# Editing a minibinder against a rhodanese-related sulfurtransferase

The target was a rhodanese-related sulfurtransferase from Thermodesulfobacteriota, possibly a single domain of the protein. Its binding site spanned helices and loops, mixing charged side chains with aromatic and small residues.

Target sequence: MQKMLQMATMVLLLTLATSVSAFAYQYMTAAEVKQNIAAKTPMTLVDIQVEDEFNQHHIIGAQATYAYPVKSDADRNKMTPVITPLLSNNDLAVVVCPRGGGGAKRAYDLLLKSGVAEDRVYILEKGQAGWPYPELLD

Starting binder, 87 residues: QLEELFKKLDAEEGADNDDEETPAEFALRKATFKASDIEDIRKLIEFVERQLEKTAGNPKASSRRRYYAYMLRVLRHKLAKALAAAA

A model of the two together, with the target as the first chain:
């Protein structure tokens, strides 16, 4: 009886911890993204900006989807070409949104639903608008 | 066409959800990146500057204000290029 109670307590604590983590969005700062670019860390920048925004400015190496606002099935389908490789590699997946808000969260949720491991998925904090490194724009 | 968009955006004063862009805000963002005519670029700059003045000190507009500042940088670059090309 004591062993069963201790195991139930451990399972409950682990479940609560994973539940809290599952509802929290992970963020990566622009400085961390720059550091990963410089270190050549395996990373995919999943850019959801619409085409005119992407063509005006995007972070060097960003993979265009044009999926913003990521609300409809048509929007979500635009992410498939970027999602598919992520399911067969170990890259970090960093969502680049205009602002890092609701569109970024929906894209993040789609990556998780598609099977990208939660510990690989991040939102670029403050989005494209907050990117302070013009030398890394293309 | 820009004037109707500006009226719609002005009518949206007091929006509390900084996390979500409205359809009118999305249209403004698209107009910003498509703008090429000097008159339209100047109108957009004036409107975005007014939005920054209106939202000054509002913590619920922090993300929106960051994007307005970014749009101004884009628009001012476009204006400089358009003026240089007209010289």
């Amino acid at each position: 009886m004591q062993k069963m109670l201790q195991m139930a307590t451990m399972v409950l604590l682990l479940t609560l911890a994973t539940s809290v983590s599952a509802f929290a969005y992970q963020y990566m700062t622009a400085a961390e993204v720059k550091q990963n670019i410089a270190a050549k860390t395996p990373m995919t920048l999943v850019d959801i900006q619409v085409e005119d925004e992407f063509n005006q400015h995007h972070i060097i190496g960003a993979q265009a989807t044009y999926a913003y606002p990521v609300k409809s099935d048509a929007d979500r389908n635009k992410m498939t070409p970027v999602i598919t490789p992520l399911l067969s590699n170990n890259d970090l997946a960093v969502v680049v949104c205009p602002r890092g808000g609701g569109g970024a969260k929906r894209a993040y949720d789609l990556l998780l639903k598609s099977g990208v491991a939660e510990d690989r998925v991040y939102i670029l904090e403050k989005g494209q608008a907050g990117w302070p490194y013009p030398e890394l724009l293309d | 066409q820009l004037e109707e968009l500006f009226k719609k955006l002005d009518a949206e004063e007091g929006a509390d959800n900084d996390d979500e862009e409205t359809p009118a805000e999305f249209a403004l963002r698209k107009a910003t990146f498509k703008a090429s005519d000097i008159e339209d670029i100047r109108k957009l700059i004036e409107f975005v500057e007014r939005q920054l003045e209106k939202t000054a000190g509002n913590p619920k507009a922090s993300s929106r204000r960051r994007y307005y500042a970014y749009m101004l940088r884009v628009l001012r670059h476009k204006l400089a290029k358009a003026l240089a090309a007209a010289a």

The binder met the site through an acidic loop (Asp18 to Glu21), helix 2 and helix 4. All structures and binding outcomes here were computed, not measured. Each round edited the current lead, the best design so far, and was compared with it.

## Round 1: Phenylalanine in place of Glu20

Phenylalanine in place of Glu20 scored far below the starting design. The loop glutamate had formed salt bridges with the target's Lys71 and Arg106, which an uncharged ring cannot do. The variant could not be placed reliably on the target.

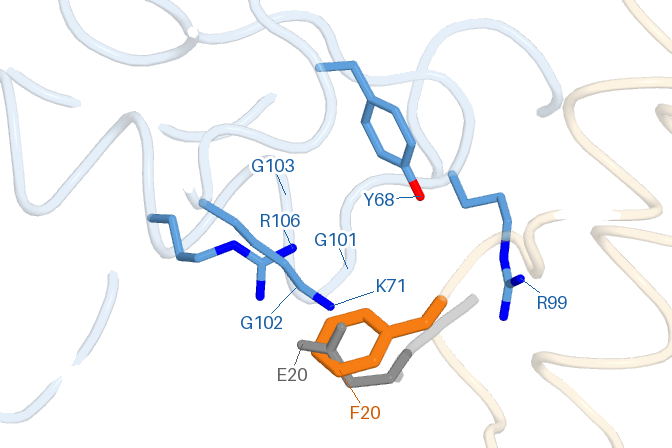
Phenylalanine (orange) in place of Glu20 (gray), overlaid on the earlier pose, with target residues including Lys71 and Arg106 in blue. Each close-up shows one of several predicted models, with close polar atoms joined by dashes; only those that persist from model to model count as bonds in the text.

## Round 2: Valine in place of Arg66, serine in place of Tyr67

Valine in place of Arg66 with serine in place of Tyr67 was predicted to destabilize the complex greatly. On helix 4, Arg66 had rested against the target's Lys126 and Ala129, while Tyr67 hydrogen-bonded to Glu53 and touched Pro98, Arg99 and Ala129. No dependable pose emerged, and the edits' effects could not be separated.

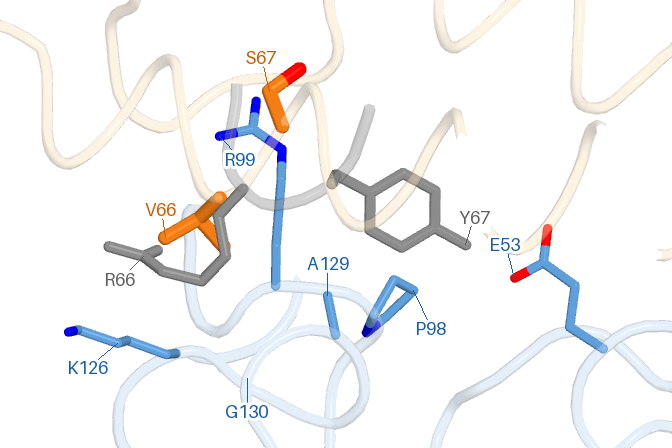
Valine and serine in place of Arg66 and Tyr67, with target Glu53, Arg99, Lys126 and Ala129.

## Round 3: Glutamate in place of Pro23, tryptophan in place of Arg73

Glutamate in place of Pro23 with tryptophan in place of Arg73 scored above the starting design and became the current lead. Position 23, on helix 2, made no lasting target contact either way. On helix 4, Arg73's hydrogen bond to the target's Ala129 backbone gave way to tryptophan packing against His57, which lost its bond to the binder's Tyr70. The broad ring may have helped, but neither edit was tested alone.

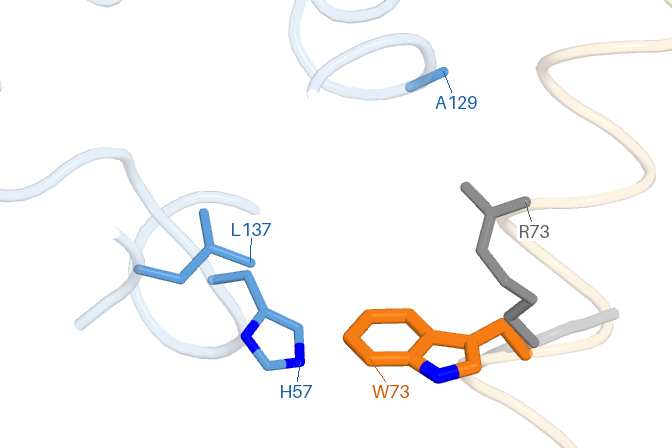
Tryptophan in place of Arg73, with target His57, Ala129 and Leu137.

## Round 4: Glutamate in place of Asp18

Glutamate in place of Asp18 scored about level with the current lead and was not kept. The loop residue retained its backbone hydrogen bond to the target's Arg99 but lost the salt bridge, suggesting that this charge pair mattered little.

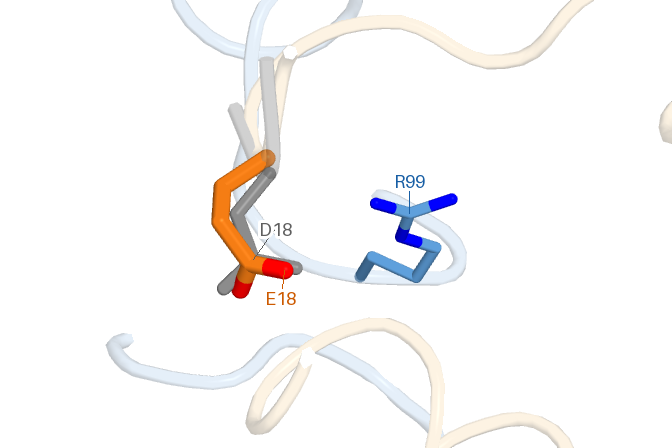
Glutamate in place of Asp18, with target Arg99.

## Round 5: Tyrosine in place of Arg29, threonine in place of Trp73

Tyrosine in place of Arg29 with threonine in place of Trp73 scored below the current lead. On helix 2, tyrosine preserved packing against the target's Glu53, Tyr68 and Pro98, but traded the Glu53 salt bridge for hydrogen bonds to Glu53 and the Val50 backbone. The small threonine lost contact with His57. Either loss could have been responsible.

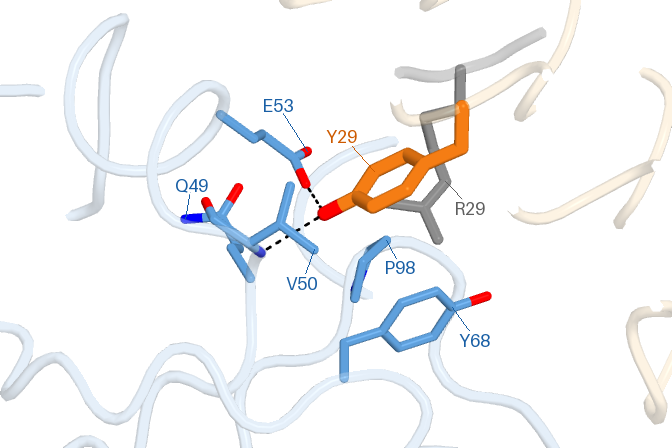
Tyrosine in place of Arg29, with target Val50, Glu53, Tyr68 and Pro98.

## Round 6: Arginine in place of Glu20

Arginine in place of Glu20 was predicted to destabilize the complex. The salt bridges to the target's Lys71 and Arg106 disappeared, and arginine found no stable partner. Together with round 1, this suggested that the basic patch favored a negative charge.

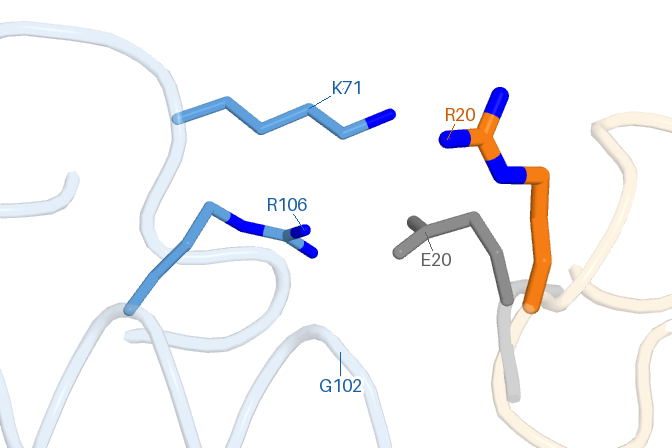
Arginine in place of Glu20, with target Lys71 and Arg106.

## Round 7: Glutamine in place of Tyr70

With glutamine in place of Tyr70, the design scored far below the current lead. This helix 4 position still touched the target's Ala129 and gained a hydrogen bond to His57, but the binder's Trp73 left His57 and Arg66 left Ala129. The tyrosine ring may have supported its neighbors' packing.

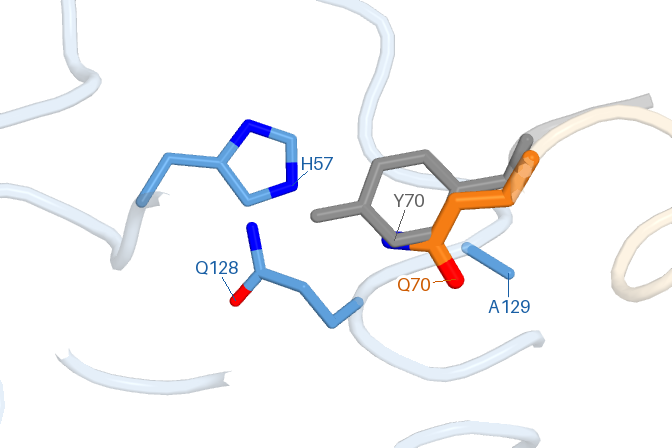
Glutamine in place of Tyr70, with target His57, Gln128 and Ala129.

## Round 8: Lysine in place of Arg29, leucine in place of Val74

Lysine in place of Arg29 with leucine in place of Val74 was predicted to destabilize the complex severely. Arg29 had paired with the target's Glu53, and Val74, on helix 4, had leaned on Gln56. The variant's position was too uncertain to read new contacts.

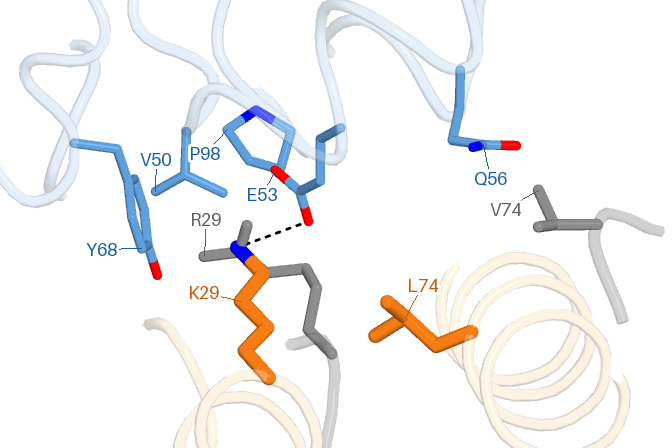
Lysine and leucine in place of Arg29 and Val74, with target Glu53, Gln56, Tyr68 and Pro98.

## Round 9: Lysine in place of Arg29

On its own, lysine in place of Arg29 scored far below the current lead, again without a reliable pose. This edit alone could therefore account for round 8. Lysine keeps the charge but lacks arginine's flat guanidinium group, which probably suited both pairing with the target's Glu53 and packing near Tyr68 and Pro98.

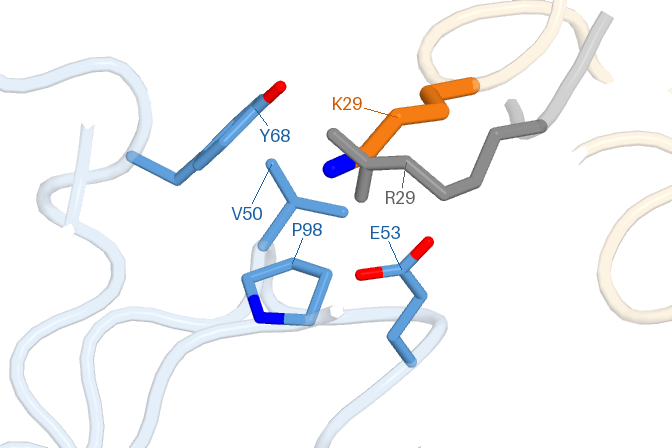
Lysine in place of Arg29, with target Glu53, Tyr68 and Pro98.

## Round 10: Leucine in place of Tyr67

Leucine in place of Tyr67 scored far below the current lead. It kept contact with the target's Arg99 but lost Pro98, Ala129 and the Glu53 hydrogen bond. Contacts also shifted in the binder's loop and at Arg29, so the branched side chain may have fitted awkwardly.

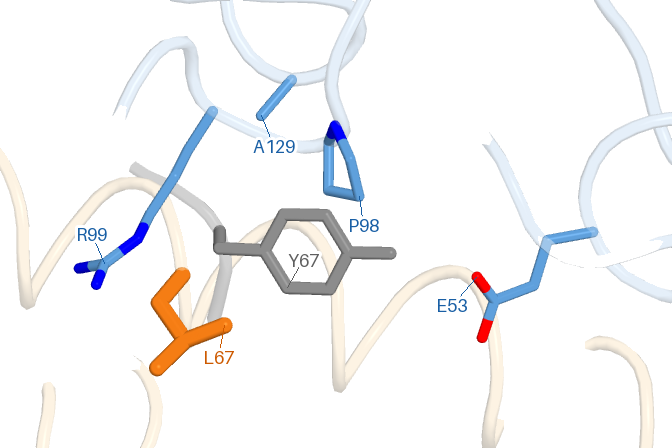
Leucine in place of Tyr67, with target Glu53, Pro98, Arg99 and Ala129.

## Round 11: Leucine in place of Phe26

The complex was predicted to be destabilized by leucine in place of Phe26. On helix 2, phenylalanine had spanned the target's Val50 and Tyr68, whereas leucine reached only Tyr68. The binder's Lys30 picked up Val50, apparently without making up for the ring.

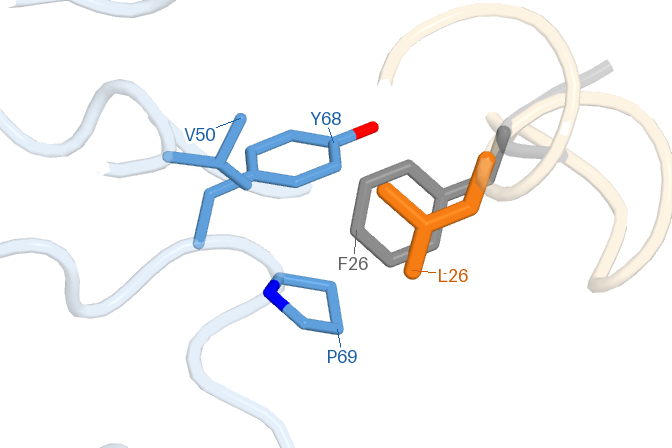
Leucine in place of Phe26, with target Val50, Tyr68 and Pro69.

## Round 12: Serine in place of Arg66

Serine in place of Arg66 scored below the current lead. Arginine had lain along the target's Lys126, Ala129 and Gly130, while serine only grazed Ala129. That packing seemed to outweigh any repulsion from Lys126.

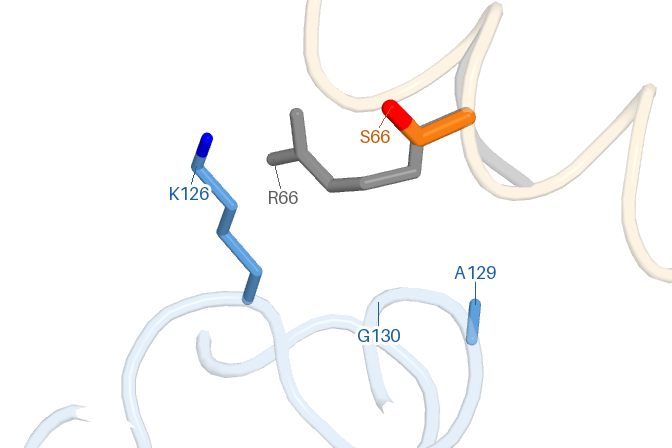
Serine in place of Arg66, with target Lys126, Ala129 and Gly130.

## Round 13: Glycine in place of Tyr67

Glycine in place of Tyr67 was predicted to stabilize the complex, and this design became the current lead. Tyrosine's hydrogen bond to the target's Glu53 and its packing gave way to faint contact with Arg99 and Ala129. The contacts did not explain the gain, especially as glycine usually weakens helices. Removing the side chain may have relieved crowding that leucine did not.

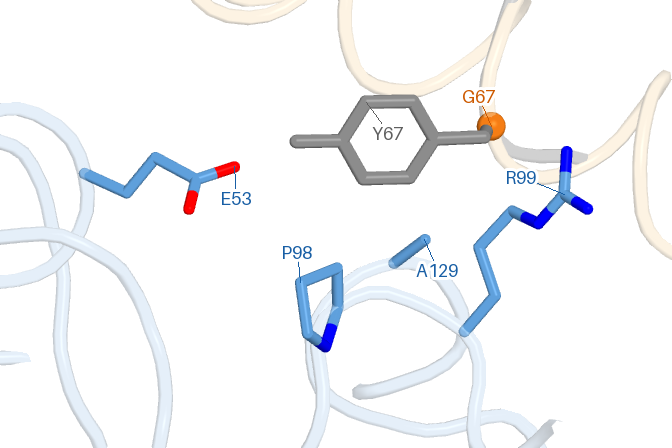
Glycine in place of Tyr67, with target Glu53, Pro98, Arg99 and Ala129.

## Round 14: Glutamine in place of Glu21, methionine in place of Phe33

Glutamine in place of Glu21 with methionine in place of Phe33 scored far below the current lead. The loop glutamine still hydrogen-bonded to the target's Tyr68, and on helix 2 methionine covered Asp52, Glu53 and Gln56 as phenylalanine had. Such similar contacts left the drop unexplained.

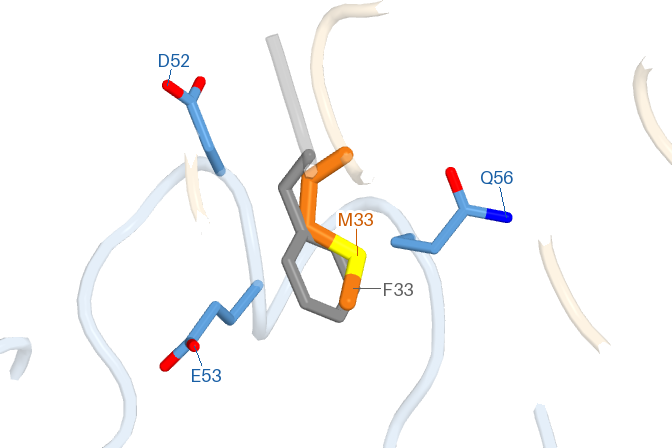
Methionine in place of Phe33, with target Asp52, Glu53 and Gln56.

## Round 15: Asparagine in place of Glu21

Asparagine in place of Glu21 was predicted to destabilize the complex sharply, and gave no trustworthy pose. Glutamate had hydrogen-bonded to the target's Tyr68. Asparagine is shorter and, like round 14's glutamine, neutral, so reach or charge may have mattered.

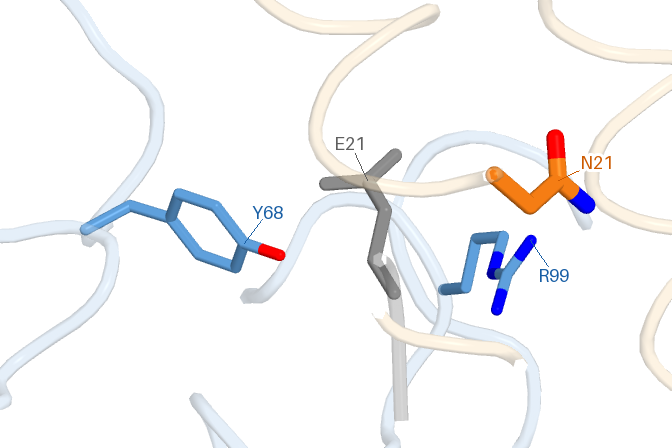
Asparagine in place of Glu21, overlaid on the earlier pose, with target Tyr68 and Arg99.

## Round 16: Glutamate in place of His77

Glutamate in place of His77 scored above the current lead and replaced it. On helix 4, histidine had only brushed the target's Gln56. Glutamate hydrogen-bonded to Gln56 and His57, and the binder's Trp73 gained contact with Leu137. A flexible carboxylate, a good hydrogen-bond acceptor, plausibly suited this polar pair.

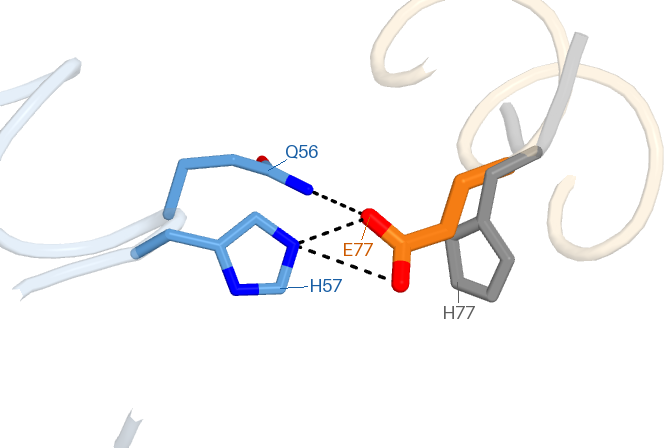
Glutamate in place of His77, with target Gln56 and His57.

## Round 17: Phenylalanine in place of Arg66

With phenylalanine in place of Arg66, the design scored below the current lead. The ring touched the target's Lys126 but lost Ala129 and Gly130. As with serine, this suggested that arginine's long, flexible chain followed the surface better.

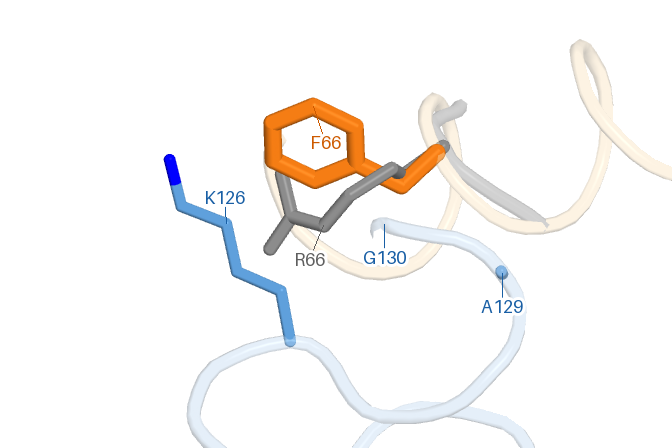
Phenylalanine in place of Arg66, with target Lys126, Ala129 and Gly130.

## Round 18: Tyrosine in place of Arg64

Tyrosine in place of Arg64 scored far below the current lead and could not be positioned with confidence. This helix 4 arginine had sat near the target's similarly charged Arg99, so its contacts did not explain the loss. It may have supported the binder's own structure.

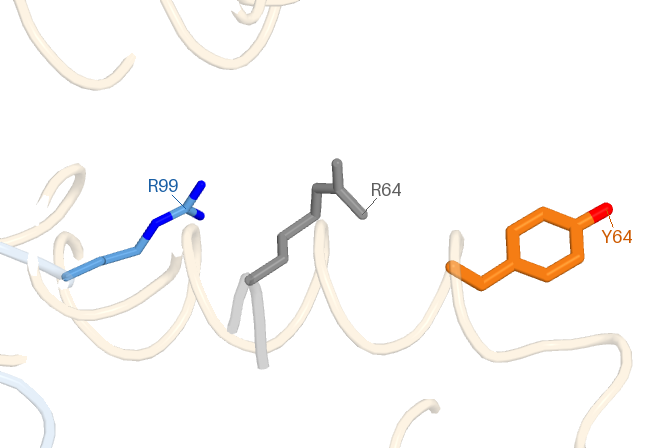
Tyrosine in place of Arg64, overlaid on the earlier pose, with target Arg99.

## Round 19: Leucine in place of Arg29

Leucine in place of Arg29 was predicted to destabilize the complex greatly. It still packed against the target's Glu53 and Pro98 but could not form the salt bridge. Alongside lysine and tyrosine, this suggested a need for both arginine's charge and its shape.

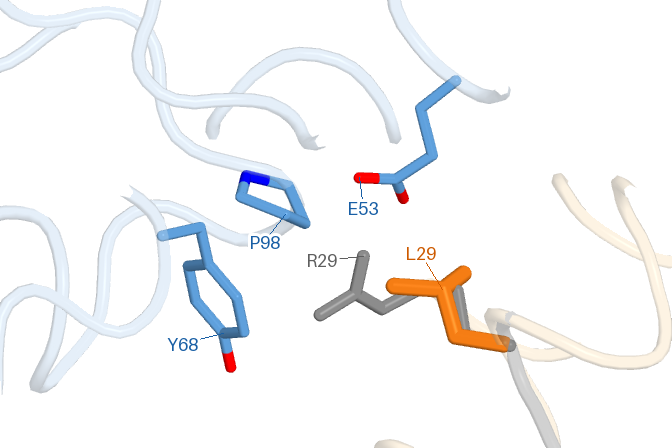
Leucine in place of Arg29, with target Glu53, Tyr68 and Pro98.

## The final design

The best design came from round 16 and scored far above the start, with a confidently predicted interface. It carried glutamate in place of Pro23, glycine in place of Tyr67, tryptophan in place of Arg73 and glutamate in place of His77.

Final sequence: QLEELFKKLDAEEGADNDDEETEAEFALRKATFKASDIEDIRKLIEFVERQLEKTAGNPKASSRRRGYAYMLWVLREKLAKALAAAA

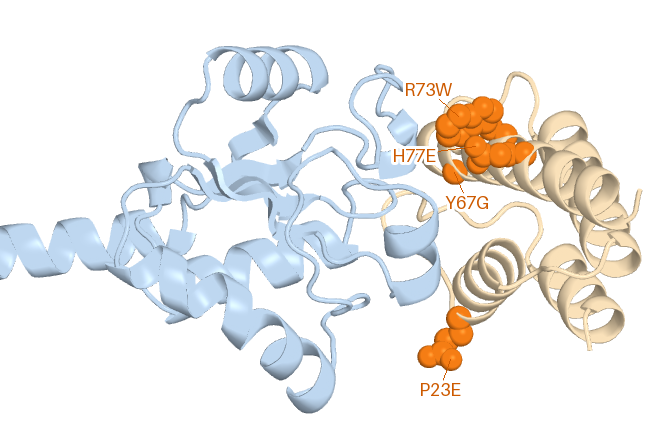
The final complex, with the target in pale blue, the binder in pale orange and side chains differing from the start as orange spheres.

## What this target wants from a binder

In the binder's loop, the predictions favored glutamate at 20, facing the target's Lys71 and Arg106, and at 21, facing Tyr68. Position 18 tolerated either acid. On helix 2, they favored phenylalanine at 26, against the target's Val50 and Tyr68, and arginine at 29, paired with Glu53. The binder's Asp19, Phe33, Ser63 and Val74 also made contact but were never tested alone.

On helix 4, the predictions favored arginine at 64 and 66, glycine at 67, tyrosine at 70 against the target's Gln128 and Ala129, and glutamate at 77 toward Gln56 and His57. Tryptophan at 73 covered His57 and Leu137, though its support came only from paired edits.

The predictions argued against removing the negative charge at 20 or 21, replacing Arg29 even with lysine, giving up the rings at 26 or 70, and putting leucine at 67. Replacing Arg64 or Arg66 also lowered predicted binding, even though each sat near a positive charge on the target.